User: The target is the PTS EIIA type-2 domain-containing protein from Enterococcus.

Target sequence: MIDNFVELFDQMSLASKVATYEWISQQVFPTSKEKAQAIQQVLFEREEAGDIQIEEGVILPHLEHPILAKTQVWVIRPQQPITEWSERISKVELLIVVLLAENETLAVKRQLADFMRQLADPDYLDELKAGNFTER

Starting minibinder: MTLEEVLEEIKSQDPKFAELAAWHVRFSVDVMEEMGVPESVKQEFYKKVRKFLKEFDYSKTAAAFNLGIRKILYSFV

Predicted starting complex, target first:
């Protein structure tokens, strides 16, 4: 089971990068269109700045922003692979979204570091892609 | 050697490799500093990152590059 630091969104109906980033932004800020749009813009800018793929079919959208109230990691497994995600990425089977709040505590940063360390294990990534969300 | 020197070396790579790797390295060093690790530990980390940058086969994918960076992180944080 993924703990309360990592949130799971399984079987998501997401058809494109645009739809996905809109959905993420709305989940972070459901009552503020302005804040949701700001987060959405950062997600697009980060991906424009560099390739976010960490494994075949696995991307790590990430941002650090002062308007975030807390640090979160979201594991998103779409119902169907998102094809033609971008010019660089032909297929997305799993998204690992890192939302890092500014001035975050060391304890939370260590939790994030521990999670990022687990992502160096390809067996763990395969388990996540298959829908096996047991904590390691 | 300084964090900024290492980050500049990463950023001198192809843009597709640079942004995520630089973010990971900065995050890792921020954690190390807040933990109070000795400067010698940070220098060992910098040395391993720089060795990886020199030895990596840039004909490979961004995923392979980022995996290499994550494996170095695994040994320090």
């Amino acid at each position: 089971m993924i703990d309360n630091f990592v949130e799971l969104f399984d079987q998501m109906s997401l058809a494109s990068k645009v739809a996905t980033y809109e959905w993420i932004s709305q989940q972070v800020f459901p009552t503020s269109k302005e804040k949701a749009q700001a987060i959405q813009q950062v997600l697009f800018e980060r991906e424009e700045a560099g390739d976010i793929q960490i494994e075949e079919g696995v991307i790590l959208p990430h941002l650090e922003h002062p308007i975030l109230a807390k640090t979160q990691v979201w594991v998103i497994r779409p119902q169907q692979p998102i094809t033609e995600w971008s010019e660089r990425i032909s297929k997305v089977e799993l998204l690992i979204v890192v939302l890092l709040a500014e001035n975050e505590t060391l304890a939370v940063k260590r939790q994030l570091a521990d999670f990022m360390r687990q992502l160096a294990d390809p067996d763990y990534l395969d388990e996540l892609k298959a829908g096996n969300f047991t904590e390691r | 050697m300084t964090l900024e020197e290492v980050l500049e070396e990463i950023k001198s790579q192809d843009p597709k490799f640079a942004e995520l790797a630089a973010w990971h390295v900065r995050f890792s060093v921020d954690v190390m500093e807040e933990m109070g690790v000795p400067e010698s530990v940070k220098q060992e980390f910098y040395k391993k990152v720089r060795k990886f940058l020199k030895e990596f086969d840039y004909s490979k994918t961004a995923a392979a590059f980022n995996l290499g960076i994550r494996k170095i992180l695994y040994s320090f944080v």

All structures and binding effects here are computed predictions, not experimental measurements.

What does W23F do in the binder?

Advisor: It ranks about the same, so the starting design stays. In helix 2, W23 rests against the target's H62 and V98. The smaller phenylalanine keeps only H62, which suggests that the full tryptophan ring is dispensable here.

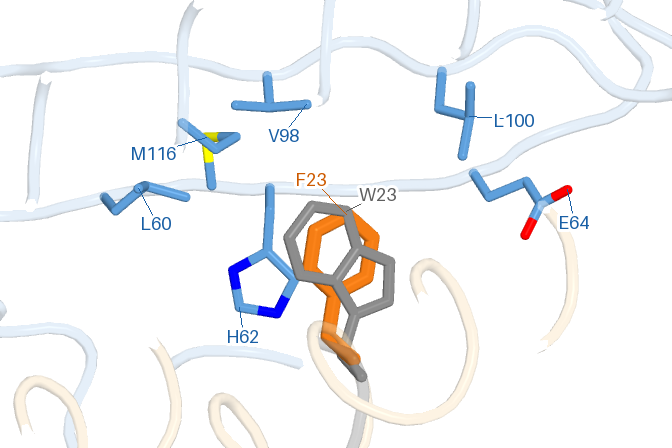
W23F with target L60, H62, V98 and M116, showing the old side chain in gray, the new in orange and target residues in blue. The close-ups each come from a single predicted structure, whose polar contacts are dashed; the text follows the consensus of the predictions, so the two can differ.

User: What about E34I?

Advisor: The modelled interface deteriorates, and the change is dropped. E34, in helix 2, lies against target L106 and forms a salt bridge with K109. Isoleucine touches both but loses the bridge, and binder M35 loses contact with target L106. Isoleucine's branching near the backbone suits helices poorly, which may matter more than the lost charge.

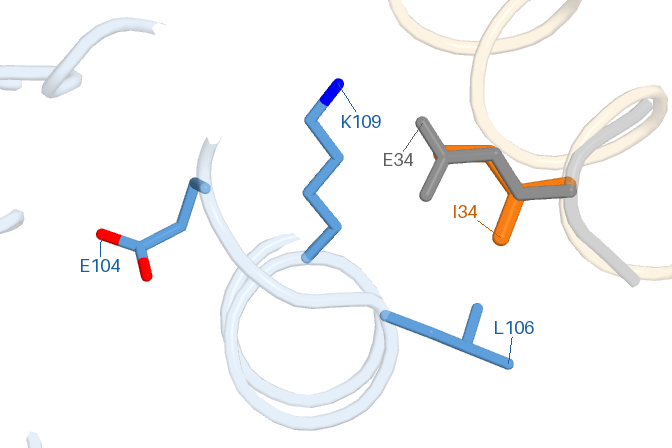
E34I beside target E104, L106 and K109.

User: How does F45M fare?

Advisor: It ranks higher and becomes the best design so far. Neither side chain at this helix 3 position touches the target steadily, so the effect may come through the binder's own packing. Elsewhere, binder D30 gains a salt bridge to target K109 and binder Y74 reaches target A113 and M116, although hydrogen bonds to the target backbone at Q53 and I54 disappear.

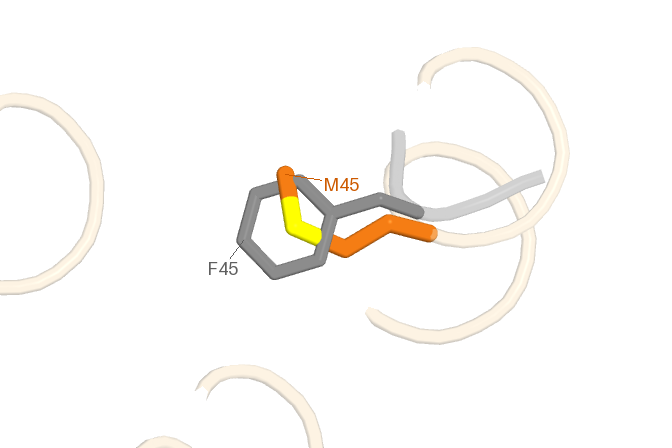
F45M, with no target residue near enough to draw.

User: And V77D?

Advisor: The ranking is essentially unchanged, so V77 stays. This terminal valine touches target A113 and hydrogen-bonds to R117 through its backbone. Aspartate forms a salt bridge with R117 instead, but the bridge from binder D30 to target K109 is lost, perhaps offsetting the gain.

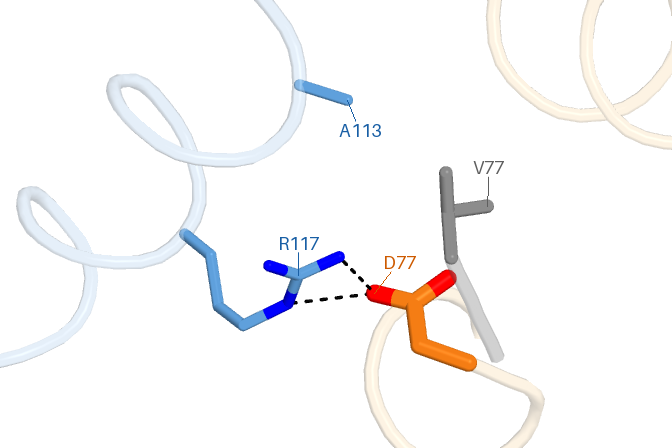
V77D with target A113 and R117.

User: What happens with Y74F?

Advisor: The mutant ranks about level and is set aside. Y74, in helix 4, contacts target A113, M116 and R117. Without the hydroxyl, the ring keeps only R117, while binder H24 picks up M116 and may compensate.

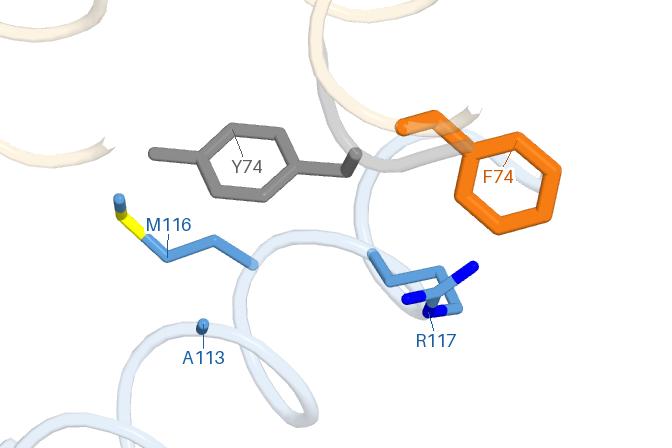
Y74F near target A113, M116 and R117.

User: What about S28V together with L67R?

Advisor: The modelled interface improves, and both changes join F45M. In helix 4, L67 lies against target A120, whereas the long, positive arginine forms a salt bridge with target E55. Binder N66 and R70 also regain their hydrogen bonds to the target backbone at Q53 and I54. Position 28, in helix 2, has no steady target contact either way. The new charge pair is a plausible cause, but neither change is tested alone.

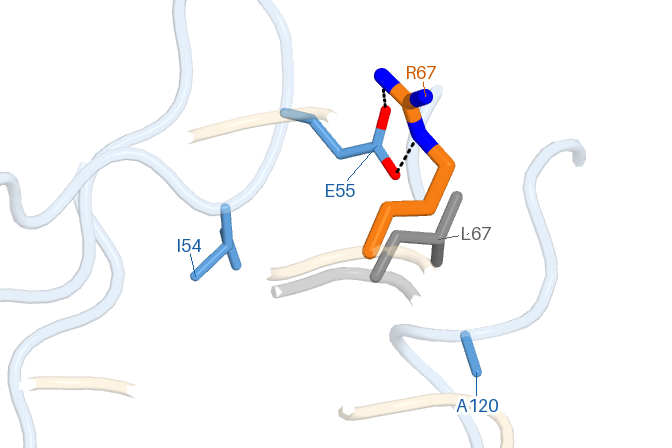
L67R with target I54, E55 and A120.

User: How do E19S and A62H do together?

Advisor: They make no real difference, and neither is kept. In helix 2, serine gives up E19's salt bridge to target R46 and only grazes the surface. In helix 4, histidine replaces A62's simple contact with target D51 by a hydrogen bond. The effects may cancel, or both may be small.

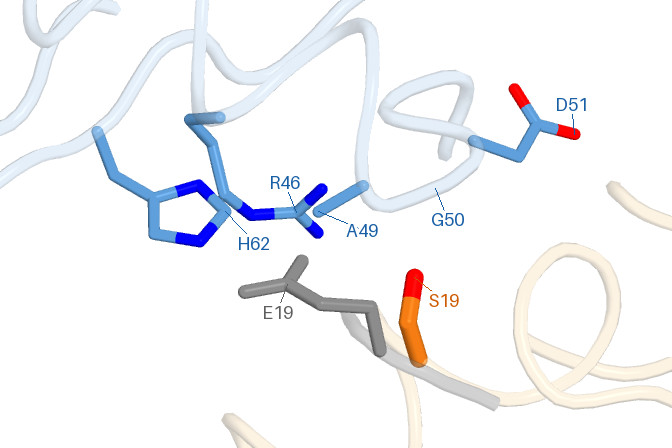
E19S near target R46, A49, G50 and D51.

User: And E34L?

Advisor: It ranks about the same, so E34 remains. Leucine keeps the contact with target L106 and loses the salt bridge to K109, so that bridge seems dispensable. Leucine suits a helix better than isoleucine, which could explain the contrast with E34I, though the surrounding design also differs now.

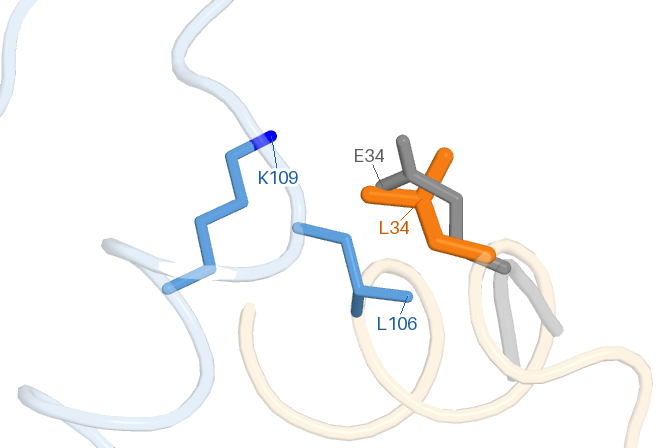
E34L beside target L106 and K109.

User: What does T61K do?

Advisor: The ranking holds steady, and T61 stays. This loop threonine only brushes target E56, while lysine reaches it to form a salt bridge. Charge pairs exposed to water often add little, which may be the case here.

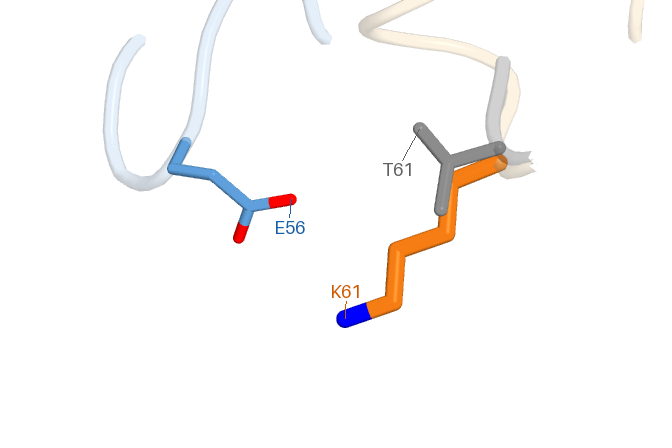
T61K with target E56.

User: How about K16R?

Advisor: The mutant comes out level and is not adopted. Both residues, in helix 2, make a backbone-to-backbone hydrogen bond with target D51. That bond uses no side-chain atoms, which probably explains the tolerance.

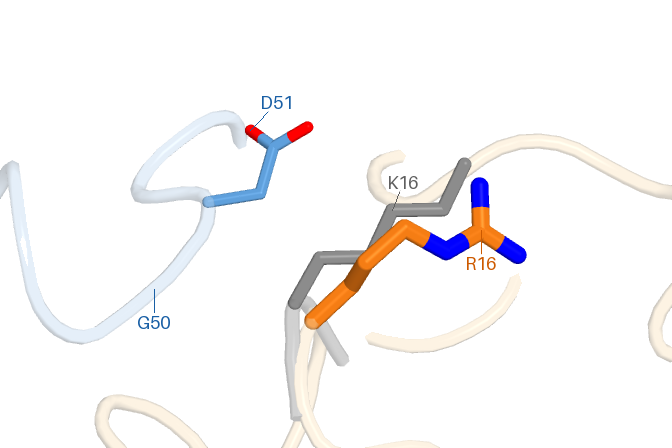
K16R near target G50 and D51.

User: What comes of R70E?

Advisor: There is no appreciable shift, so R70 stays. From helix 4, arginine lies against target I54 and hydrogen-bonds to its backbone, whereas glutamate hardly reaches it. New contacts from binder L20, A63 and R67 to target L60, I54 and P122, respectively, may make up the loss.

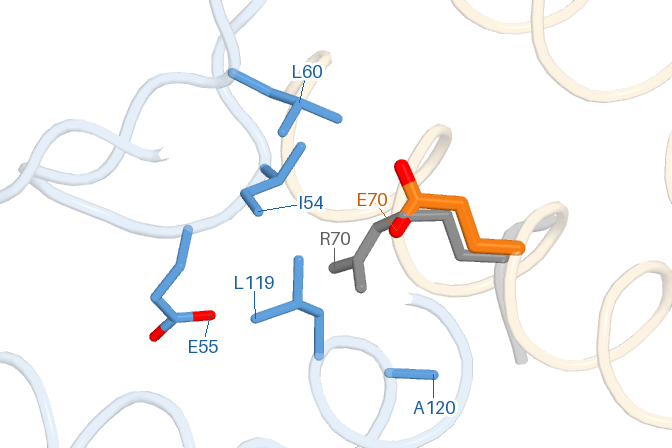
R70E with target I54, E55, L60 and L119.

User: And W23Y?

Advisor: This mutant ranks lower, and W23 is retained. Tyrosine keeps target H62 and loses V98, but so does the tolerated phenylalanine, so those contacts do not explain the drop. The added hydroxyl may be awkward to bury in this partly nonpolar site, although the two mutants come from different parent designs.

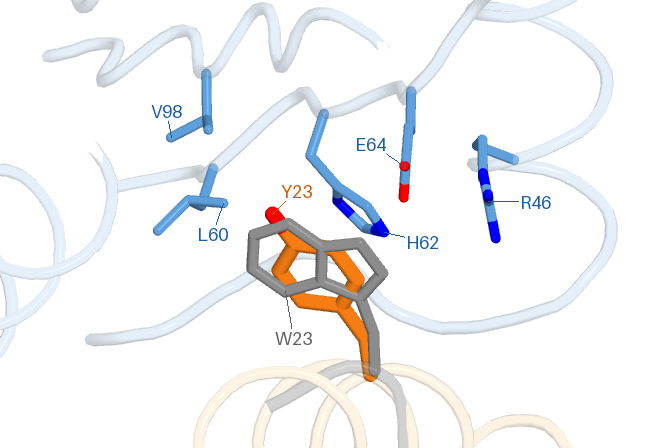
W23Y among target L60, H62, E64 and V98.

User: What about P15L with L20W?

Advisor: The modelled interface deteriorates sharply, and both helix 2 changes are discarded. L20 nestles against target I52 and H62. Tryptophan keeps H62 but trades I52 for D51, hydrogen-bonding to its backbone. Binder K16 loses its own bond to D51, and binder W23 loses target V98. P15 skims target A49 and G50, while leucine there makes no steady contact. Crowding by tryptophan is plausible, but replacing proline could also alter the helix, and the effects cannot be separated.

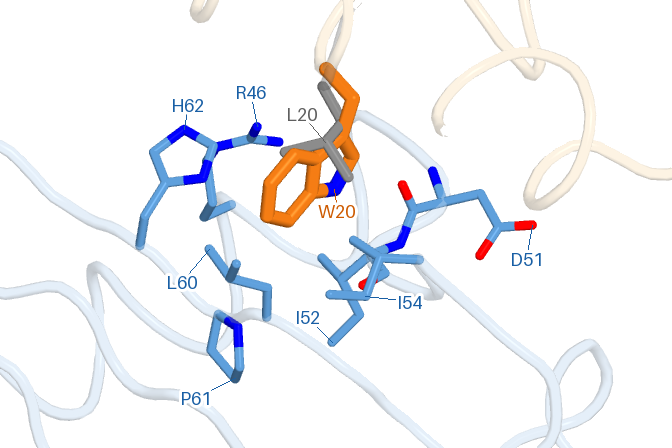
L20W with target D51, I52, L60 and H62.

User: How does F27Q turn out?

Advisor: It ranks about equal, and F27 stays. The helix 2 ring sits against target L100, K109, L112 and A113, while glutamine makes only glancing contact with L100 and L112. Binder W23 gains target L60, but the contacts do not really explain why so much packing can go.

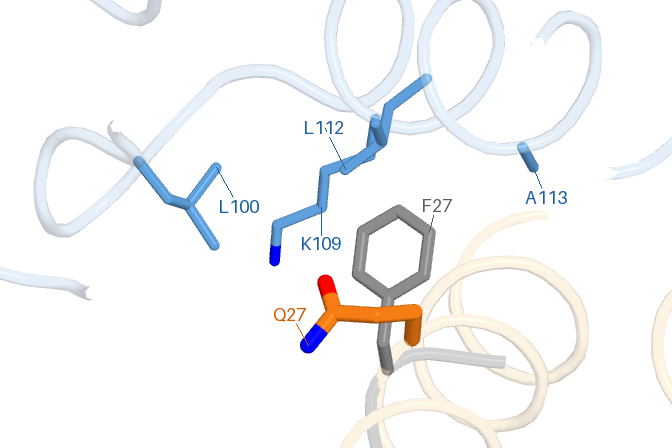
F27Q with target L100, K109, L112 and A113.

User: And E19I?

Advisor: The ranking hardly moves, so E19 is kept. Isoleucine exchanges the salt bridge to target R46 for packing against R46, A49 and G50. As with the serine mutant, the charge appears optional.

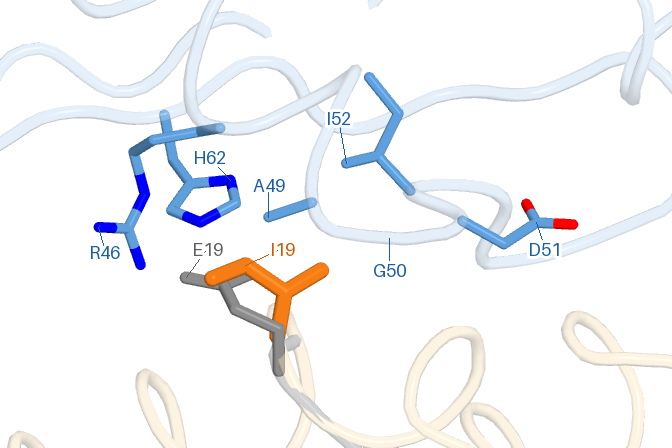
E19I beside target R46, A49 and G50.

User: What does M35E do?

Advisor: It ranks higher and is carried forward. M35, in helix 2, touches target L106 and R110. Glutamate keeps L106 and forms a salt bridge with R110, probably a better match for that positive side chain. Binder V77 also gains a backbone hydrogen bond to R110 and binder W23 reaches target M116, while binder F27 and Y74 lose target L100 and A113, respectively.

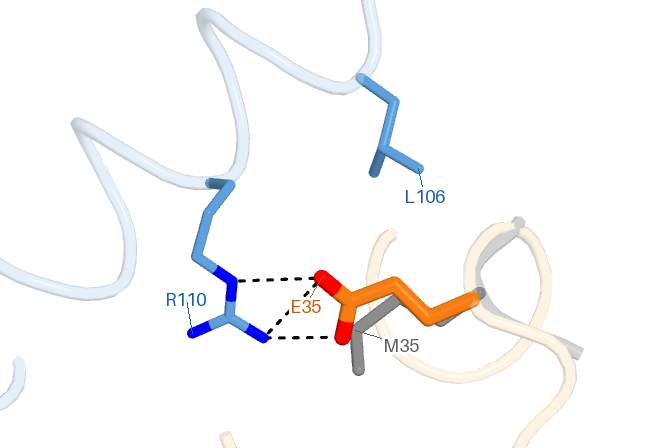
M35E with target L106 and R110.

User: Which design is best overall, and what does this target want from a binder?

Advisor: The best combines S28V, M35E, F45M and L67R. It ranks far higher than the start, and its interface is predicted with confidence.

Final sequence: MTLEEVLEEIKSQDPKFAELAAWHVRFVVDVMEEEGVPESVKQEMYKKVRKFLKEFDYSKTAAAFNRGIRKILYSFV

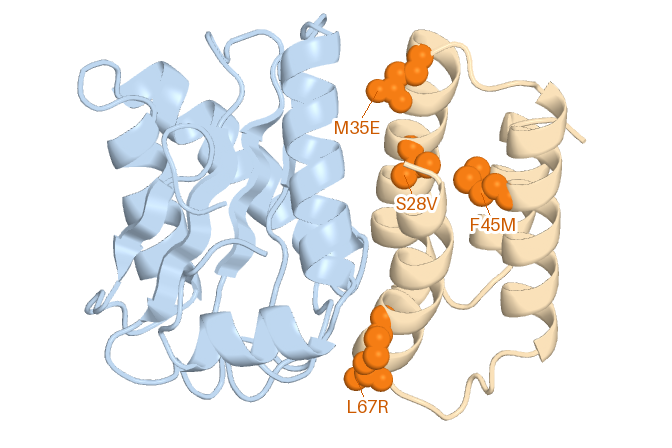
The final complex, with the target in pale blue, the binder in pale orange and side chains that differ from the start as orange spheres.

The predictions favor an interface carried by helices 2 and 4, combining nonpolar packing with matched charges. Binder L20 meets target I52 and H62, and binder W23 covers target L60, H62, V98 and M116, so a moderate aliphatic side chain and a largely nonpolar aromatic one seem to suit those positions. Binder F27 and Y74 add packing, and binder K16, N66 and R70 hydrogen-bond to the target backbone, though the changes tried at 16, 27, 70 and 74 are tolerated.

The clearest predicted gains come from glutamate at binder position 35, facing target R110, and methionine at 45, away from the interface. Arginine at 67, facing target E55, is favored together with valine at 28. Not every salt bridge helps, since those from T61K and V77D bring no net gain. The predictions argue against isoleucine at 34, tyrosine at 23 and, most strongly, tryptophan at 20 combined with leucine at 15.